# Designing a minibinder for adipocyte plasma membrane-associated protein

The target is adipocyte plasma membrane-associated protein from Rhabditida.

Target sequence: TVSDIRIKQSPDGDIEVSCRPRHITCSPSRNTVHIRTTMVDMAVQEDEKAYVKHESKRVHVSCSGMVVSDGIYITSMDHLGRIVSAN

Starting binder: DDDVIDFFEKLLKFAKDQKKIMKKIKKAAKSKSKKEQQKAIILFIAEAEEFLDYVDENLDLFDNLPDFRKSKKNRKKLKKLLKDWKEEVEDQ

Computed backbone of the complex, before any changes:
């Protein structure tokens, strides 16, 4: 169904879309896309980073590697496939 | 686990597509074309909602995120995805 969609545009091209519970932002000025709902927080940042978070769990990806957390332990892999850190 | 590898692949594809859309939004803002702005905004919303729908339908994958210490196979598959992503970023 179509619901209340609100779109805000700034003069520099930033766009904010609200369609509750979803809030979606594209900011060329900050080089960031950000999407947030009650269950998920995710972003693409600085042309190279992406993350998705759900509750205490998160996945981060960048050119330097990947980080995965279940909220208790964090494990990281670098771009060569080597384990960089683990808690 | 192939479903978790697919998740990472889709995340990186989303990141790639969003970079392209952001360039279109920048260009439309500079040109002051309302038509190009509307096209870019519609595309942005459609792509973001499509990926978010996928994530919302697959939240259970977060219960089985890879432990890199325990799976050399997953590290190899994810390393390949990361290599492809790194080449994409560097070609910008």
């Amino acid at each position: 169904t179509v619901s209340d969609i609100r779109i805000k545009q700034s003069p520099d091209g930033d766009i904010e879309v609200s369609c509750r519970p979803r809030h979606i932002t594209c900011s060329p000025s900050r080089n960031t896309v950000h999407i947030r709902t009650t269950m998920v927080d995710m972003a693409v940042q600085e042309d190279e980073k992406a993350y998705v978070k759900h509750e205490s769990k998160r996945v981060h990806v960048s050119c330097s590697g990947m980080v995965v957390s279940d909220g208790i332990y964090i494990t990281s892999m670098d771009h060569l496939g080597r384990i960089v850190s683990a808690n | 686990d192939d479903d978790v590898i697919d998740f990472f692949e889709k995340l990186l594809k989303f990141a790639k597509d969003q970079k392209k859309i952001m360039k279109k939004i920048k260009k439309a803002a500079k040109s002051k074309s309302k038509k190009e702005q509307q096209k870019a905004i519609i595309l942005f919303i459609a792509e973001a909602e499509e990926f978010l729908d996928y994530v919302d339908e697959n939240l259970d994958l977060f219960d089985n995120l890879p432990d890199f210490r325990k799976s050399k196979k997953n590290r190899k598959k994810l390393k390949k995805l990361l290599k492809d992503w790194k080449e994409e970023v560097e070609d910008q």

All structures and binding outcomes here are computed by a model rather than measured.

## A48L + F62Y

Problem: The starting binder is the first template. What does A48L + F62Y do to it?

Solution: Predicted binding is greatly reduced. L48 still touches target I24 and I35, and Y62 still meets target V52, H54 and K57. Nearby packing on target V17, T25 and V40 disappears, but the contacts do not reveal which replacement is responsible.

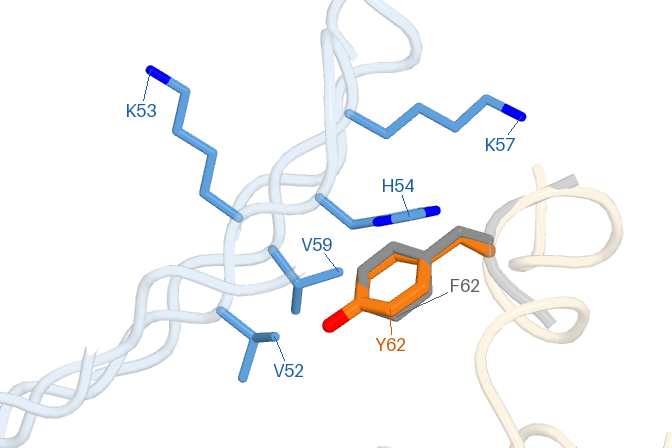
F62Y beside target V52, H54 and K57, with the old side chain gray, the new one orange and target residues blue. Each close-up shows one of several predicted models, with close polar atoms joined by dashes; the text follows the consensus of the predictions, so the two can differ.

## F8V + F14V + F62I + L82F

Problem: How does F8V + F14V + F62I + L82F fare?

Solution: This variant is predicted to be very damaging. Position 8 loses target V59 and V61, position 14 loses target I35 and V44, and position 62 keeps only target H54. F82 adds target V61 and M77, apparently too little to offset removing three rings from a largely hydrophobic surface.

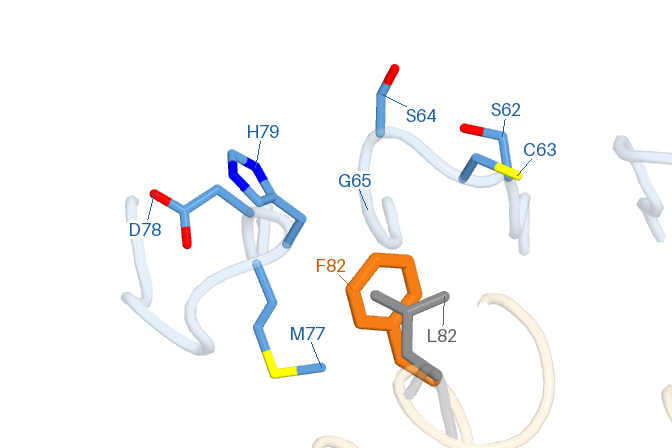
L82F near target G65, M77 and H79.

## F44W + E49V + L59T + L78A

Problem: What follows from F44W + E49V + L59T + L78A?

Solution: Expected affinity is sharply reduced. In the template, F44 rests on target I24, T25, C26 and V33, L59 on target M39 and H54, and L78 on target M66. The variant cannot be placed reliably, so crowding by tryptophan and lost leucine packing are only possible explanations.

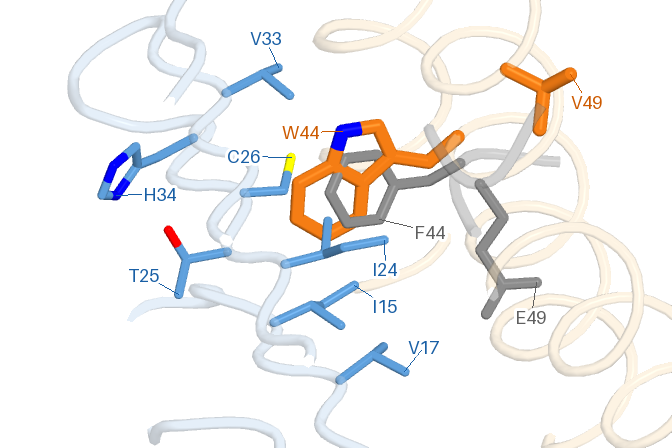
F44W + E49V with target I24, C26 and V33.

## A15P + M22I + S31K + E49D

Problem: Does A15P + M22I + S31K + E49D change the prediction?

Solution: Predicted binding is reduced. M22 spans target C26, P28, N31 and T32, whereas I22 reaches only P28. P15 retains target V44, but proline may distort the binder's first helix. D49 gains a salt bridge to target R22, and position 31 still has no steady partner.

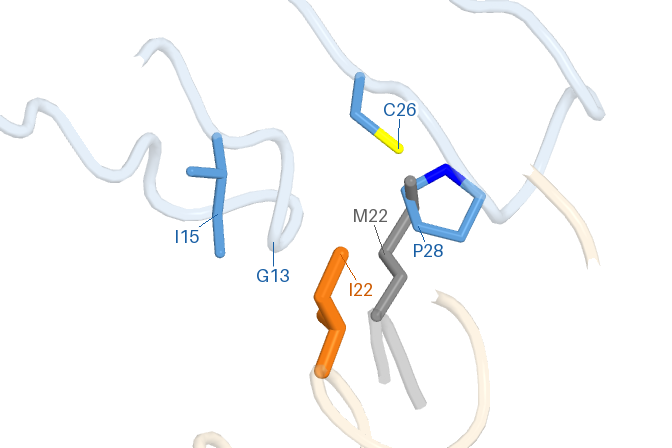
M22I near target C26 and P28, with the old binder overlaid on the new pose.

## D53E + L65N

Problem: What is the effect of D53E + L65N?

Solution: The pair is expected to reduce affinity greatly. Despite keeping its charge, position 53 loses its salt bridge to target R22. Polar N65 touches target D70 instead of the hydrophobic V59 and V68 that leucine covers. Either loss could matter.

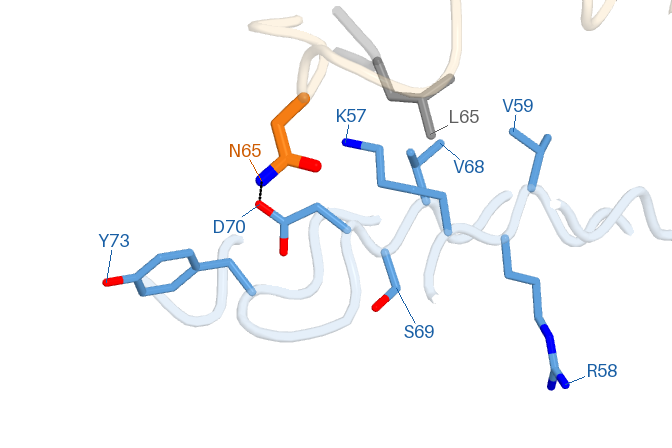
L65N among target V59, V68 and D70.

## Q18I + L82T

Problem: How does Q18I + L82T compare with the template?

Solution: Predicted binding is essentially unchanged, and the template stays. I18 touches target V33 as glutamine does, while T82 keeps target H79 and exchanges G65 for C63. Both positions seem to allow some variety.

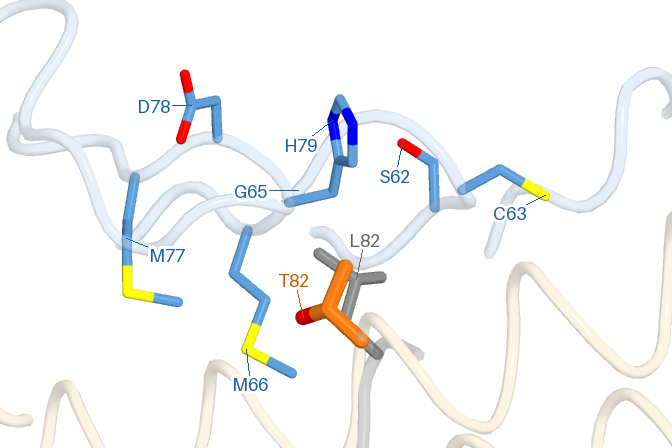
L82T beside target C63, G65 and H79.

## A15V + A29Q

Problem: What happens with A15V + A29Q?

Solution: Predicted binding is improved, and this variant becomes the template. V15 sets a larger hydrophobic group against target V44. Q29 donates a hydrogen bond to the backbone of target G13, where alanine has no steady contact. Fuller packing, the new bond or both may contribute.

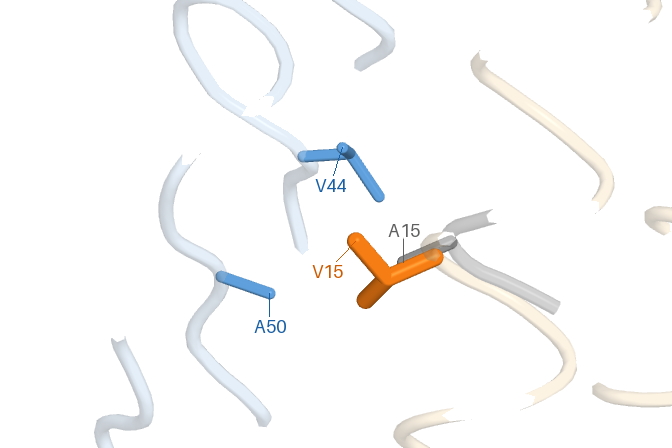
A15V beside target V44 and A50.

## E49N + L52I + R69L + W85F

Problem: How does the template respond to E49N + L52I + R69L + W85F?

Solution: The combination is expected to enhance affinity and is carried forward as the template. N49 hydrogen-bonds to target R22, which glutamate only grazes. I52 exchanges target V40 for I24. L69 trades a hydrogen bond to target T75 for packing on V68, T75 and M77, a mostly nonpolar patch that plausibly suits leucine. F85 keeps only target C63 from tryptophan's broader footprint. No replacement can be credited alone.

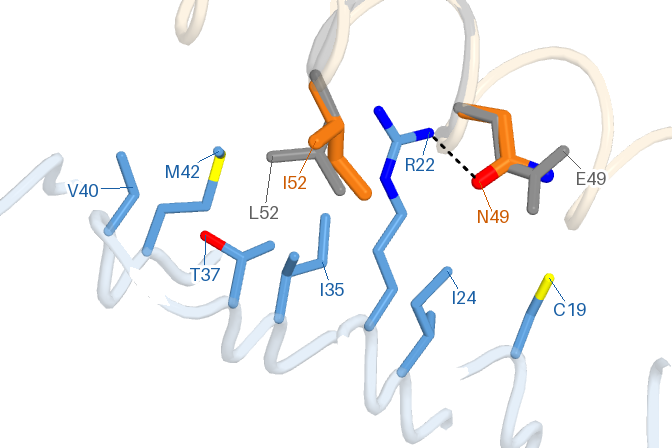
L52I + E49N near target R22, I24, I35 and T37.

## L12F + F44Y + I52V + F85K

Problem: What does L12F + F44Y + I52V + F85K do?

Solution: It is predicted to be damaging. V52 falls short of target I24 and T37, and K85 only brushes target C63. F12 retains target V61, and Y44 adds a hydrogen bond to the backbone of target T25. The lost packing may outweigh that bond.

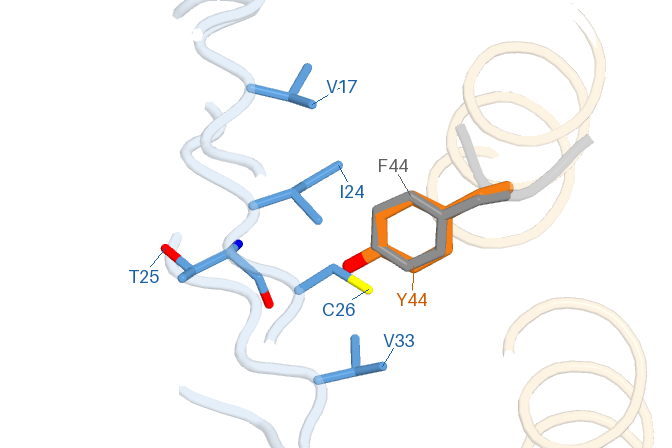
F44Y against target I24, T25, C26 and V33.

## Q18M + L65Y

Problem: Does Q18M + L65Y make a difference?

Solution: The pair is predicted to be tolerated, without displacing the template. M18 settles against target V33 and V44. Y65 preserves leucine's contacts with target V59 and V68, unlike the earlier asparagine, suggesting that covering these valines matters more than exact shape.

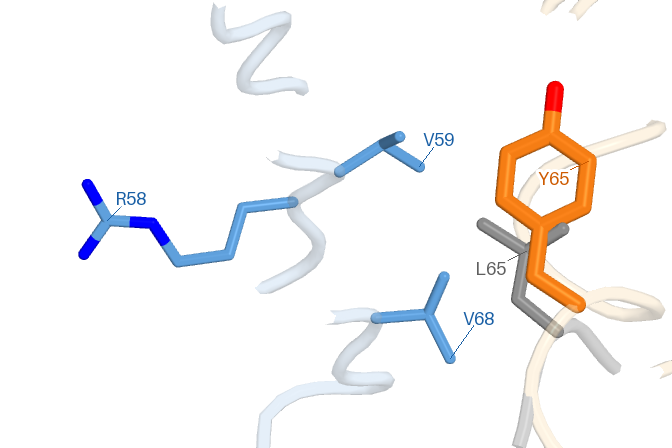
L65Y beside target V59 and V68.

## L59V + L78M

Problem: How does L59V + L78M fare?

Solution: Expected affinity is about the same, so neither replacement is kept. V59 still meets target M39 and H54, and M78 still meets target M66 and M77. These hydrophobic exchanges appear to preserve what the leucines provide.

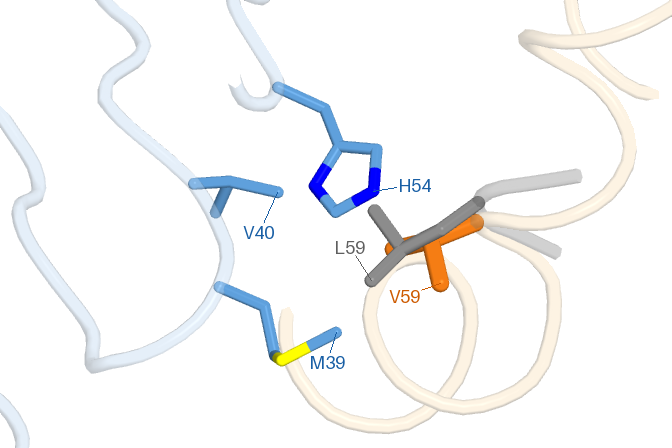
L59V near target M39, V40 and H54.

## I45Y + N49Y

Problem: What comes of I45Y + N49Y?

Solution: Predicted binding is roughly unchanged, and the template stands. Y45 keeps target V17 and swaps I7 for I5. Y49 gives up hydrogen bonding to target R22 but lies against C19, R22 and I24, so packing may compensate for the lost polar interactions.

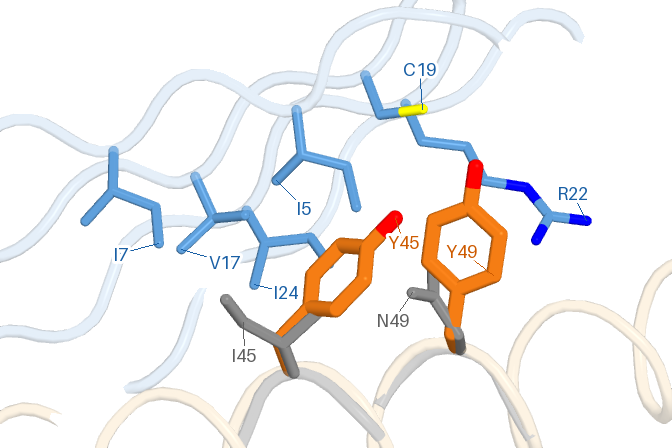
N49Y + I45Y with target I5, V17, C19 and R22.

## D63H + L69F

Problem: What is the result of D63H + L69F?

Solution: Modelled binding holds about level, and the variant is not adopted. H63 touches target K57 without aspartate's salt bridge, while F69 adds target M66 to leucine's contacts. The effects may cancel, or both may be small.

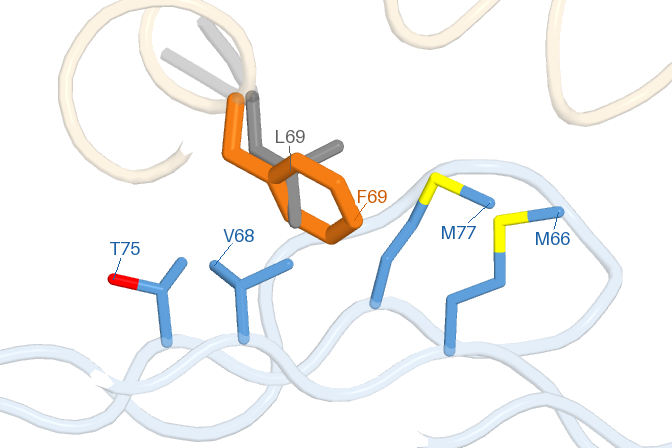
L69F among target M66, V68, T75 and M77.

## I25F + Q29H + F51K + K86L

Problem: How does I25F + Q29H + F51K + K86L compare?

Solution: This variant is expected to reduce affinity. H29 lacks the backbone hydrogen bond to target G13, and charged K51 scarcely reaches target M42, which phenylalanine covers. These losses may outweigh F25's added contact with target C26 and P28. L86 retains target C63.

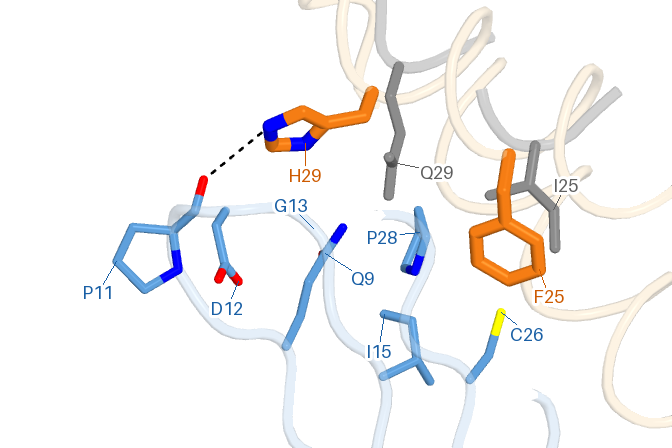
I25F + Q29H near target D12, G13, I15 and P28.

## F7M + M22W + F62Y + P66W

Problem: What happens with F7M + M22W + F62Y + P66W?

Solution: Predicted binding is severely reduced. W22 keeps target N31 but loses C26, S27 and P28, and W66 loses proline's contacts with target S69 and D70. The bulky rings may fit poorly. Position 7 remains marginal, and Y62 keeps the same partners as phenylalanine.

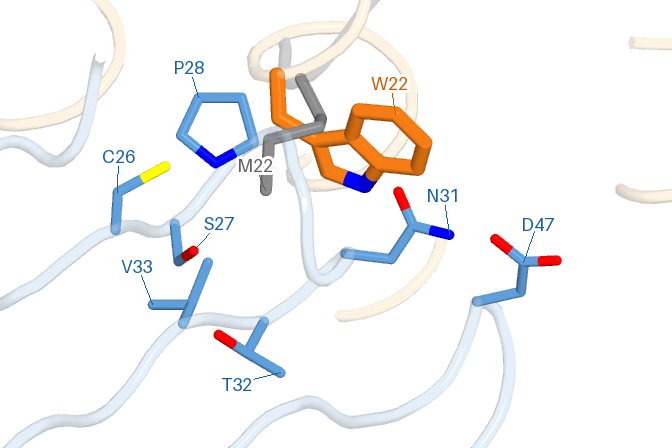
M22W beside target C26, P28 and N31.

## F8D + K19R + N49D + I52N

Problem: What does F8D + K19R + N49D + I52N bring?

Solution: The set is predicted to be damaging. D8 loses target V59 and V61, and N52 loses target I24, I35 and T37, suggesting that polar groups suit these surfaces poorly. R19 bonds to the backbone of target D47. D49 and N52 both engage target R22, but binder D56 loses its salt bridge there.

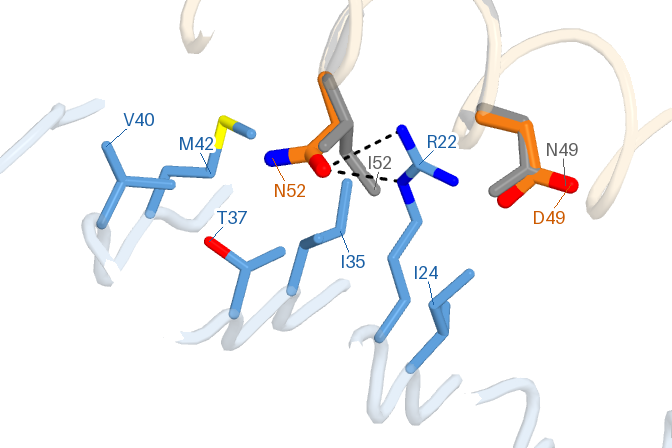
I52N + N49D near target R22, I24, I35 and M42.

## F8M + K26L

Problem: How does the template respond to F8M + K26L?

Solution: The pair is predicted to be tolerated, with no clear gain, and is not retained. M8 keeps only target V59. L26 touches target S29, giving up packing on P28 and a hydrogen bond to N31. Binder K19 gains a salt bridge to target E48, though the contacts do not fully explain why the losses cost so little.

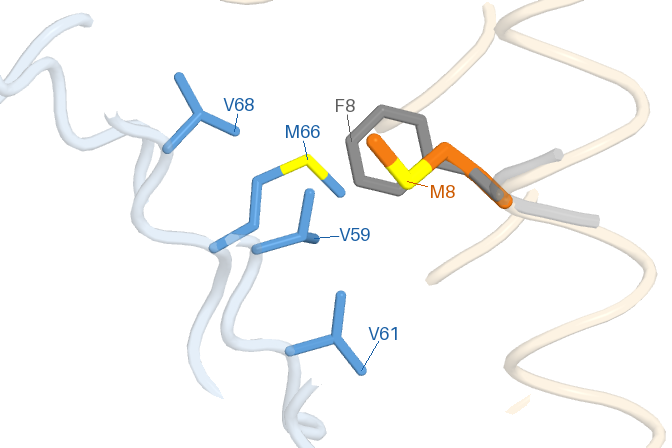
F8M with target V59, V61 and M66.

## What the predictions favor

The best design is the starting binder with A15V + A29Q + E49N + L52I + R69L + W85F. Its predicted binding is greatly improved over the start, and its interface is confidently modelled.

Final binder: DDDVIDFFEKLLKFVKDQKKIMKKIKKAQKSKSKKEQQKAIILFIAEANEFIDYVDENLDLFDNLPDFLKSKKNRKKLKKLLKDFKEEVEDQ

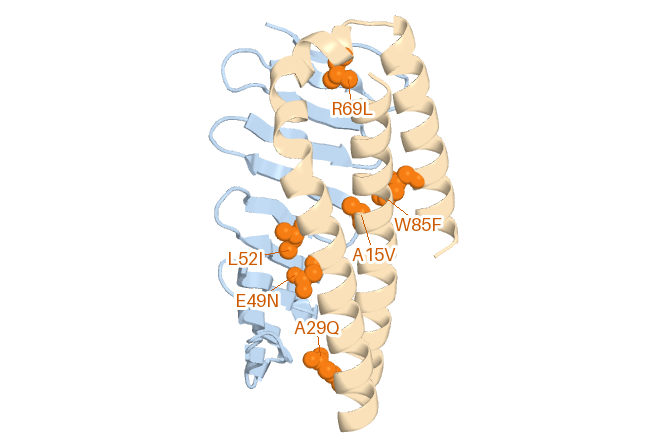
The final complex, with the target pale blue, the binder pale orange and side chains that differ from the start as orange spheres.

The predictions favor broad hydrophobic coverage of the target's strands, although grouped replacements make each position's preference an inference. On the binder's first helix, F8, L11, F14 and V15 cover target I35, V44, V52, V59 and V61, while flexible M22 fits beside target P28. On the second, F44, F51 and I52 cover target I24, V33, I35 and M42, and F62, L65 and L69 extend across target V52, V59, V68 and M77. On the third, L78, L82 and F85 meet target M66 and C63.

Polar groups are favored where they have partners: Q29 with the backbone of target G13, and N49, D53 and D56 with target R22. There appears to be room for methionine at binder positions 8 and 78, valine at 59, and aromatic rings at 45, 49, 65 and 69.

The variants with reduced predicted binding suggest avoiding small or polar side chains at binder positions 8, 14, 51, 52 and 85, asparagine at 65, and glutamate at 53. They also argue for caution with proline at 15, tryptophan at 44 or 66, and replacing binder M22 or F62.